Client: A tryptophan stands out on one side of this site, on a putative pre-16S rRNA nuclease from unclassified Acidobacteriota. My binder is a 63-residue minibinder with two helices.

Target: MRWLALDVGSRRVGVAVCDADERVASPLRALDYTGPEGLAGAVAALVRTWEADGIVVGVPVTRSGQGRGERRVAGLVAALRRALAIPIETADESGTTRAAEELLVAAGVPRRRWPDLVDGIAARLILERHLKTRLGSLSQR

Starting binder: SEELERLLREELEQFRLFLEEFGKRIKRGDKAAAENFEYEYTVLMTIIIAIIARIRAEREREQ

Consultant: That is target Trp50, which binder Arg25, Ala32 and Asn36 touch. The structures and outcomes here all come from prediction, not measurement, and real binding may differ. Each mutant is compared with the reference, the best design so far.

Client: What does p.Ala50Asp do to the binder?

Consultant: Binder Ala50 sits in the second helix, against target Leu103, Ala106 and Ala107. The modelled interaction gets much weaker. Aspartate keeps Ala107 and reaches Val109 but leaves the others, probably because a charge suits this nonpolar patch poorly.

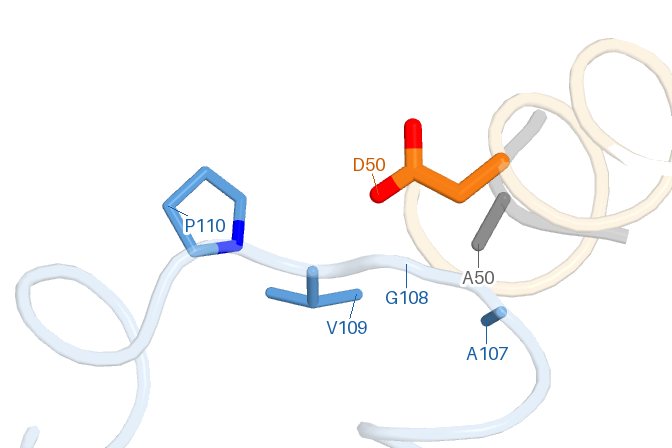
p.Ala50Asp near target Ala107 and Val109, with the old binder overlaid on the new pose; old side chains are gray, new ones orange and target residues blue. Dashes in these pictures mark polar contacts in a single prediction; the text goes by what most predictions agree on, which may be fewer bonds.

Client: And p.Glu11Asp with p.Gln14Asp, in the first helix?

Consultant: Glu11 forms a salt bridge with target Arg124, near Glu128; Gln14 touches target Val24 and hydrogen-bonds to the Arg23 backbone. The score is essentially unchanged. Both aspartates pair with Arg124 but lie near the like-charged Glu128, so attraction and repulsion may cancel. The starting design remains the reference.

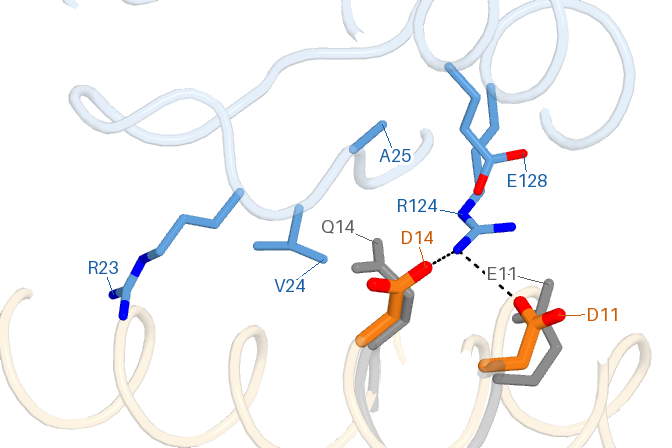
p.Glu11Asp and p.Gln14Asp with target Arg23, Val24, Arg124 and Glu128.

Client: How about p.Leu17Trp?

Consultant: Leu17 rests on the target loop at Arg23 and Val24. This mutation is predicted to diminish binding sharply. Tryptophan touches only Val24, and binder Gln14 loses its backbone hydrogen bond, suggesting that the ring is too bulky to settle here.

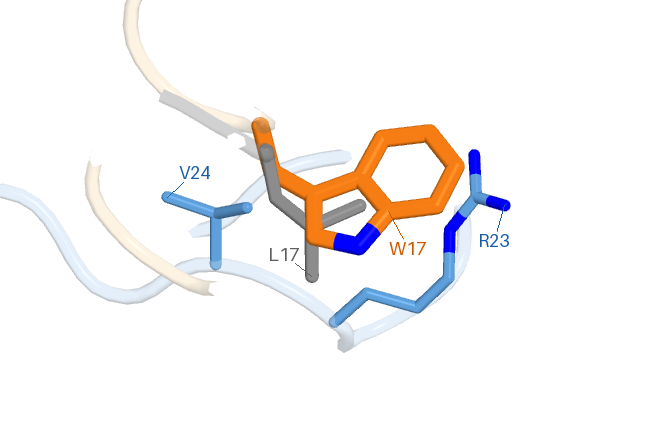
p.Leu17Trp beside target Arg23 and Val24.

Client: What of p.Asn36Arg together with p.Ala50Val?

Consultant: Asn36 hydrogen-bonds to the target's Pro27 backbone and touches Leu28 and Trp50, while Ala50 faces the patch around target Ala106. The pair is far inferior by the score. The prediction offers no reliable placement for the binder. Both side chains grow, so crowding is plausible, but neither can be blamed individually.

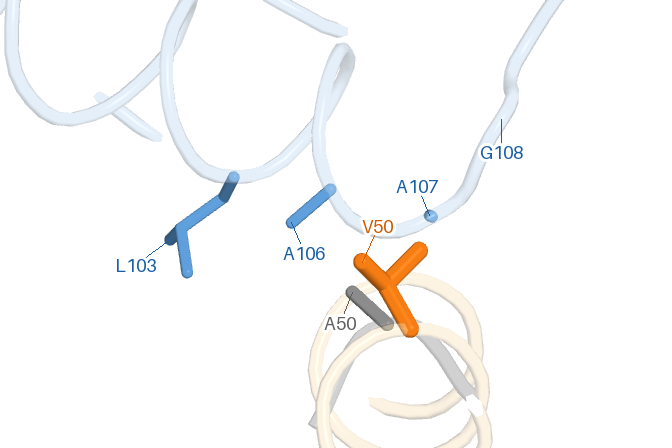
p.Ala50Val overlaid on the earlier pose, near target Leu103, Ala106 and Ala107.

Client: What happens with p.Phe18Leu?

Consultant: Phe18 only grazes target Val24 and Ser26. The modelled interaction gets weaker. Leucine is just as peripheral, though binder Arg28 loses its salt bridge to target Glu51. Local contacts don't explain this; perhaps the ring supports the binder's own fold.

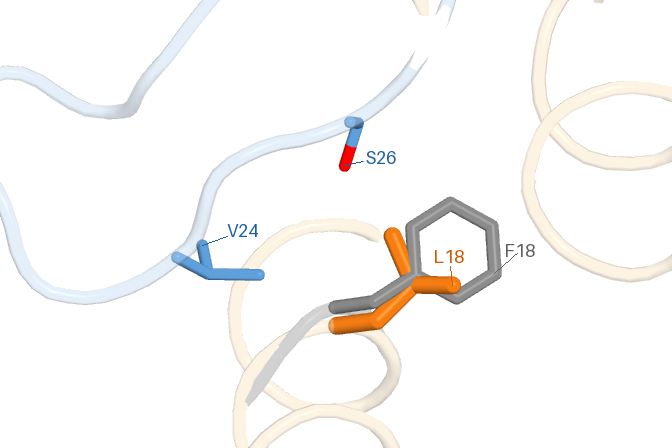
p.Phe18Leu near target Val24 and Ser26.

Client: And p.Arg16Ala?

Consultant: Arg16 lies near target Arg23, positive beside positive. Its replacement is predicted to diminish binding. Alanine makes no lasting contact, and binder Gln14 lets go of target Arg23 and Val24. Removing a repulsion would ordinarily help, so the cause is unclear.

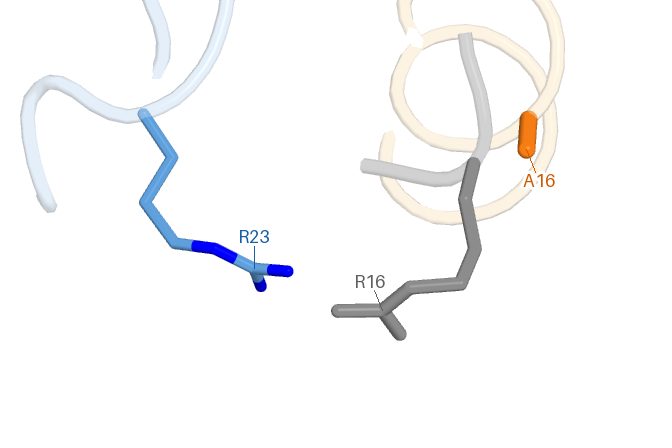
p.Arg16Ala opposite target Arg23.

Client: How does p.Leu17Thr with p.Glu21Asp fare?

Consultant: Leu17 covers target Arg23 and Val24; Glu21 forms a salt bridge with target Arg2 and lies against Asp19. By the score, this mutant is markedly inferior. Threonine retains only Val24, and aspartate merely brushes Asp19, with no salt bridge. Either shortened side chain could be responsible.

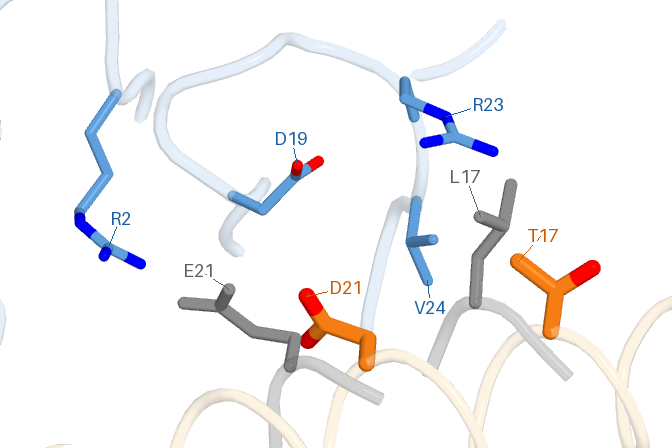
p.Leu17Thr and p.Glu21Asp with target Arg2, Asp19, Arg23 and Val24.

Client: What about p.Arg25Trp?

Consultant: Arg25 leans on target Trp50, close to the like-charged Arg2. The modelled interaction becomes far weaker. The new ring touches both, yet binder Leu44 loses target Pro27 and Gln14 loses the Arg23 backbone. Accommodating a rigid ring may shift the whole binder.

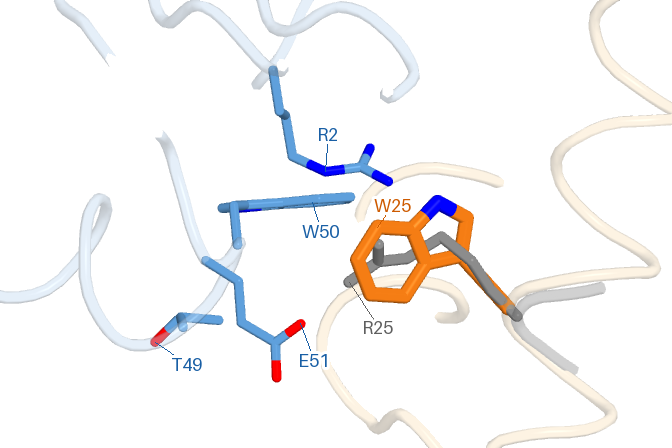
p.Arg25Trp with target Arg2, Trp50 and Glu51.

Client: And p.Arg25Glu?

Consultant: This reverses the charge of the same arginine, beside target Trp50 and Arg2. It is predicted to diminish binding. Glutamate hardly reaches Arg2 or Asp19 and abandons Trp50. With target Glu51 nearby, a long, flexible, positive side chain seems to fit better than either substitute.

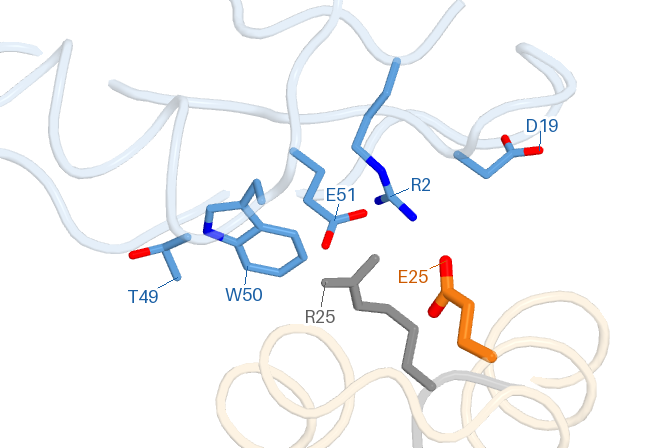
p.Arg25Glu with target Arg2, Asp19, Trp50 and Glu51.

Client: What comes of p.Tyr39Asn plus p.Ala53Ile?

Consultant: Tyr39 spans target Pro27, Leu28, Arg29, Asp116 and Gly120, hydrogen-bonding to the Asp116 backbone. Ala53 just skims target Ala106. The mutant is greatly inferior by the score. Asparagine only brushes Pro27 through Arg29, and isoleucine finds no stable partner. Losing tyrosine's reach is the likelier cause, though the pairing leaves that unproven.

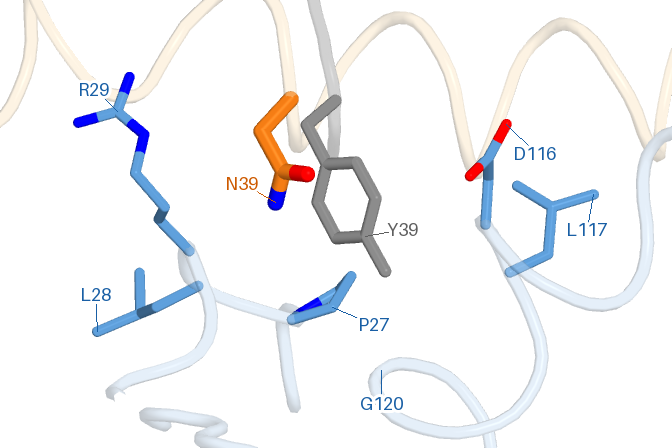
p.Tyr39Asn with target Pro27, Leu28, Arg29, Asp116 and Gly120.

Client: What does p.Glu21Asp do alone?

Consultant: Glu21, again, bridges to target Arg2 beside Asp19. Shortening it is predicted to diminish binding severely. Aspartate loses the bridge but stays against Asp19, apparently keeping the repulsion without the compensation. This mutation could by itself account for the result with p.Leu17Thr.

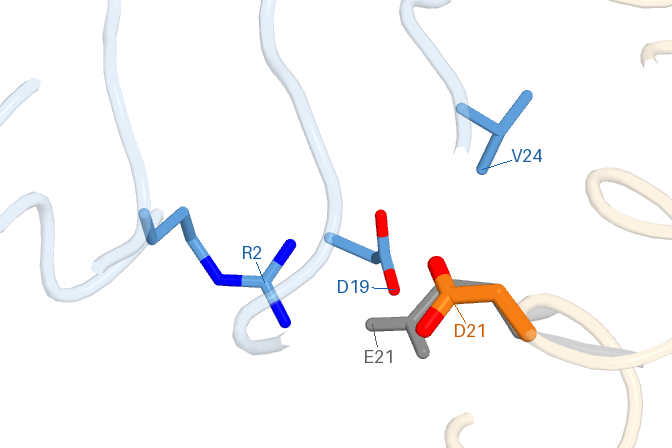
p.Glu21Asp near target Arg2 and Asp19.

Client: How about p.Arg16Ile with p.Val43Leu?

Consultant: Arg16 neighbours target Arg23, and Val43 nestles against target Pro27 and Ile121. The modelled interaction stays about as strong. Isoleucine has no persistent contact, while leucine adds target Leu117 and Gly120. Extra packing might offset a cost at position 16, but the effects can't be separated. The reference stays.

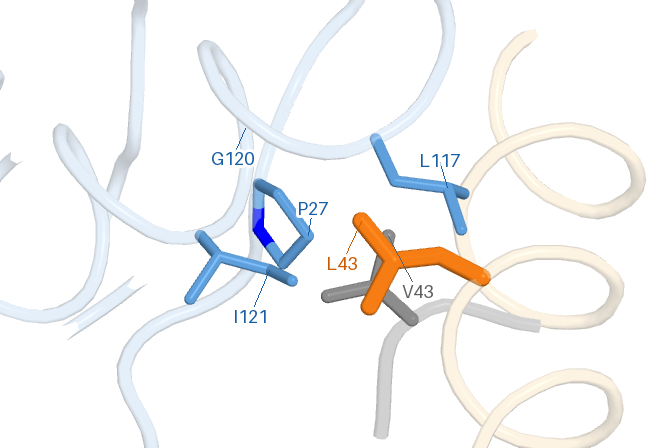
p.Val43Leu among target Pro27, Leu117, Gly120 and Ile121.

Client: And p.Leu17Ala with p.Thr46Ile?

Consultant: Leu17 lies on target Arg23 and Val24; Thr46 makes only glancing contact with target Leu104, Ala107, Val109 and Leu117. Together the mutations are predicted to boost binding, and this becomes the reference. Alanine keeps leucine's partners, isoleucine packs against Leu104, Val109 and Leu117, and binder Gln14 now hydrogen-bonds to target Arg124, Glu128 and the Ala25 backbone. Filling the hydrophobic patch is an attractive explanation, although this mutant alone can't assign credit.

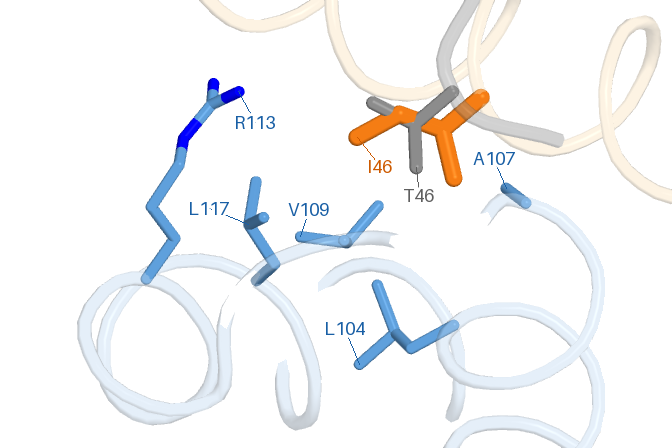
p.Thr46Ile with target Leu104, Val109 and Leu117.

Client: What does p.Tyr39Leu do on that background?

Consultant: Here Tyr39 lies along target Pro27, Leu28 and Arg29 and bonds to the Asp116 backbone. The modelled interaction gets weaker. Leucine holds Pro27 and Leu28 but loses Arg29 and the hydrogen bond. Like asparagine, it probably cannot span the gap that tyrosine's ring and hydroxyl cross.

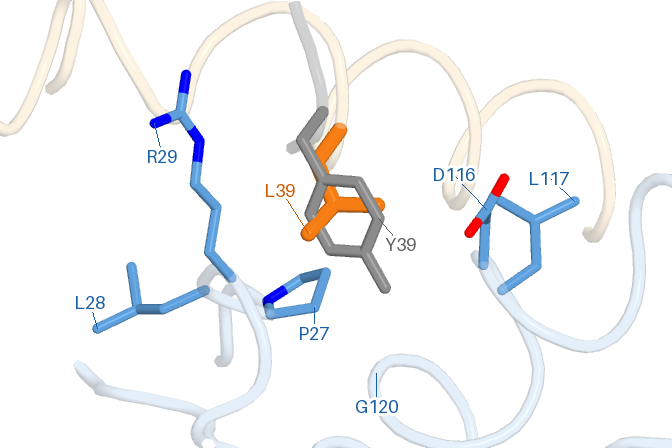
p.Tyr39Leu with target Pro27, Leu28, Arg29 and Asp116.

Client: And p.Leu44Val with p.Ala50Leu?

Consultant: Leu44 contacts target Pro27 and Arg124; Ala50 meets target Leu103, Ala106 and Ala107. The score puts this mutant as far inferior. No trustworthy binding arrangement emerges. Every larger residue at binder position 50 has accompanied a steep drop, suggesting little room, though the shorter valine at 44 may contribute.

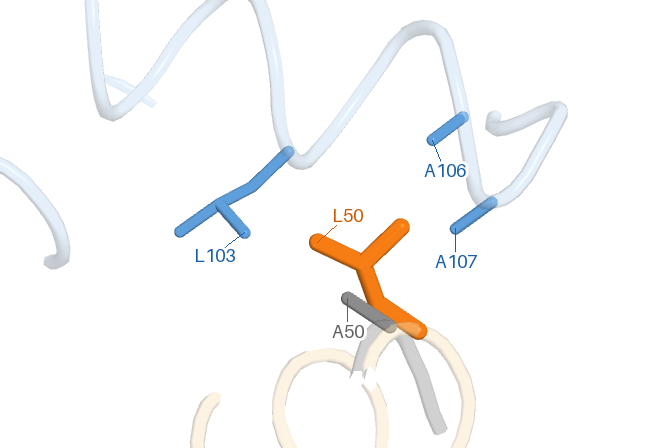
p.Ala50Leu near target Leu103, Ala106 and Ala107.

Client: What about p.Ile46Thr, keeping Ala17?

Consultant: Ile46 sits among target Leu104, Val109 and Leu117. With threonine back, the modelled interaction gets much weaker. Threonine hydrogen-bonds to target Arg113 and keeps Val109 and Leu117, but loses Leu104. This isolates isoleucine's value in the reference: nonpolar packing seems worth more here than that hydrogen bond.

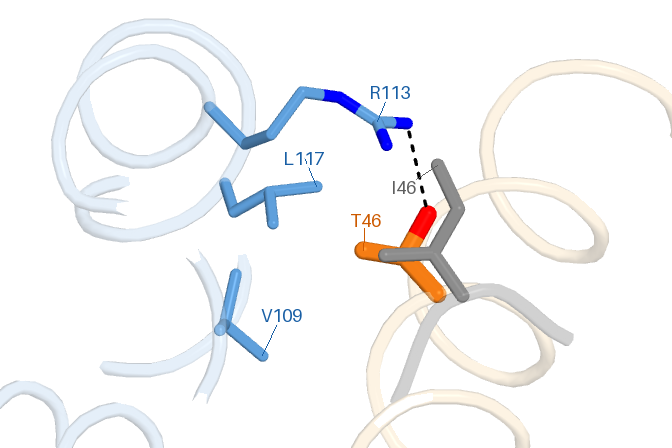
p.Ile46Thr with target Val109, Arg113 and Leu117, the old binder overlaid on the new pose.

Client: How does p.Ala53Ser fare?

Consultant: Ala53 is at the rim, scarcely meeting target Ala106. Predicted binding is about the same, so serine is not kept. It hydrogen-bonds to the Ala106 backbone, but an exposed bond probably gains little over bonding to water.

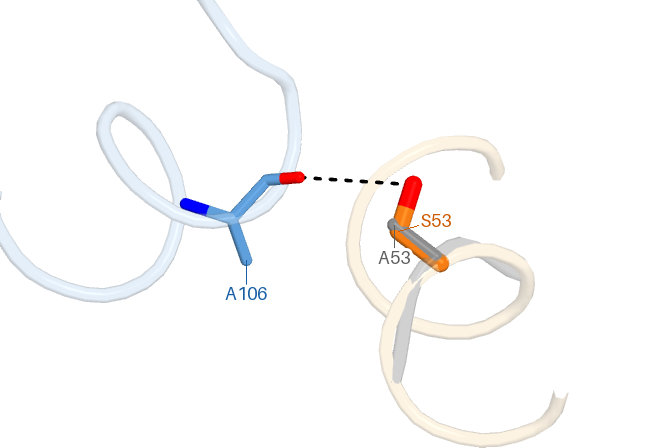
p.Ala53Ser beside target Ala106.

Client: What about p.Glu40Thr?

Consultant: Glu40 rests against Ser26 on a target strand. This mutant is superior by the score and becomes the reference. Threonine keeps Ser26, packs on Pro27 and hydrogen-bonds to its backbone. Binder Phe22 also gains target Ser26 and Trp50, and Tyr39 bonds to the Gly120 backbone. A compact, uncharged side chain may let the surfaces sit closer.

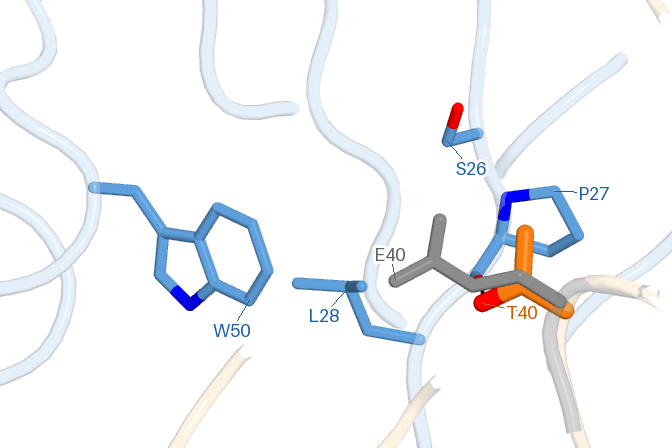
p.Glu40Thr with target Ser26, Pro27, Leu28 and Trp50.

Client: And p.Glu21Lys?

Consultant: In this reference, Glu21 touches target Asp19 and no longer bridges to Arg2. The modelled interaction hardly changes, and Glu21 stays. Lysine forms a salt bridge with Asp19, but binder Gln14 loses target Glu128 and Ala17 loses Val24, which may cancel the gain.

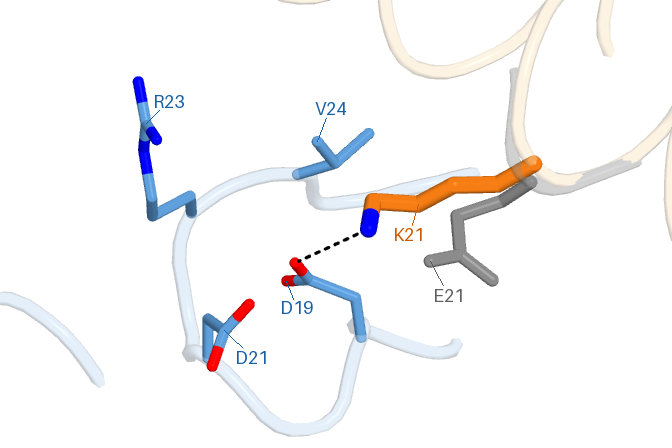
p.Glu21Lys near target Asp19, Asp21, Arg23 and Val24.

Client: Which design comes out best overall?

Consultant: The one carrying p.Leu17Ala, p.Glu40Thr and p.Thr46Ile. It is far superior to the start by the score, with a confidently predicted interface.

Final binder: SEELERLLREELEQFRAFLEEFGKRIKRGDKAAAENFEYTYTVLMIIIIAIIARIRAEREREQ

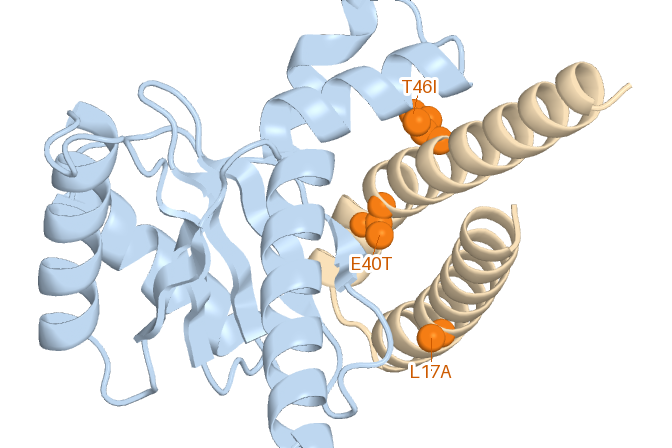
The final complex, target in pale blue and binder in pale orange, with side chains that differ from the start as orange spheres.

Client: So what does this target want from a binder?

Consultant: The predictions favor a closely fitted second helix. That means tyrosine at binder position 39, reaching from target Pro27 to the Asp116 backbone; a small hydrogen-bonding threonine at 40, against Ser26 and Pro27; and hydrophobic isoleucine at 46, against Leu104, Val109 and Leu117. Nonpolar residues at binder 43 and 44 cover target Pro27, and position 50 does best as alanine.

On the first helix, they favor keeping Arg25 against target Trp50 and Glu51, along with Arg16 and Phe18, whose roles are less clear. Position 21 takes a long side chain, glutamate or lysine. Alanine serves at 17, though its own benefit is unproven.

They disfavor tryptophan at binder 17 or 25, aspartate at 21, shorter residues at 39, and charge or, probably, bulk at 50. An added salt bridge or rim hydrogen bond does not by itself promise better predicted binding.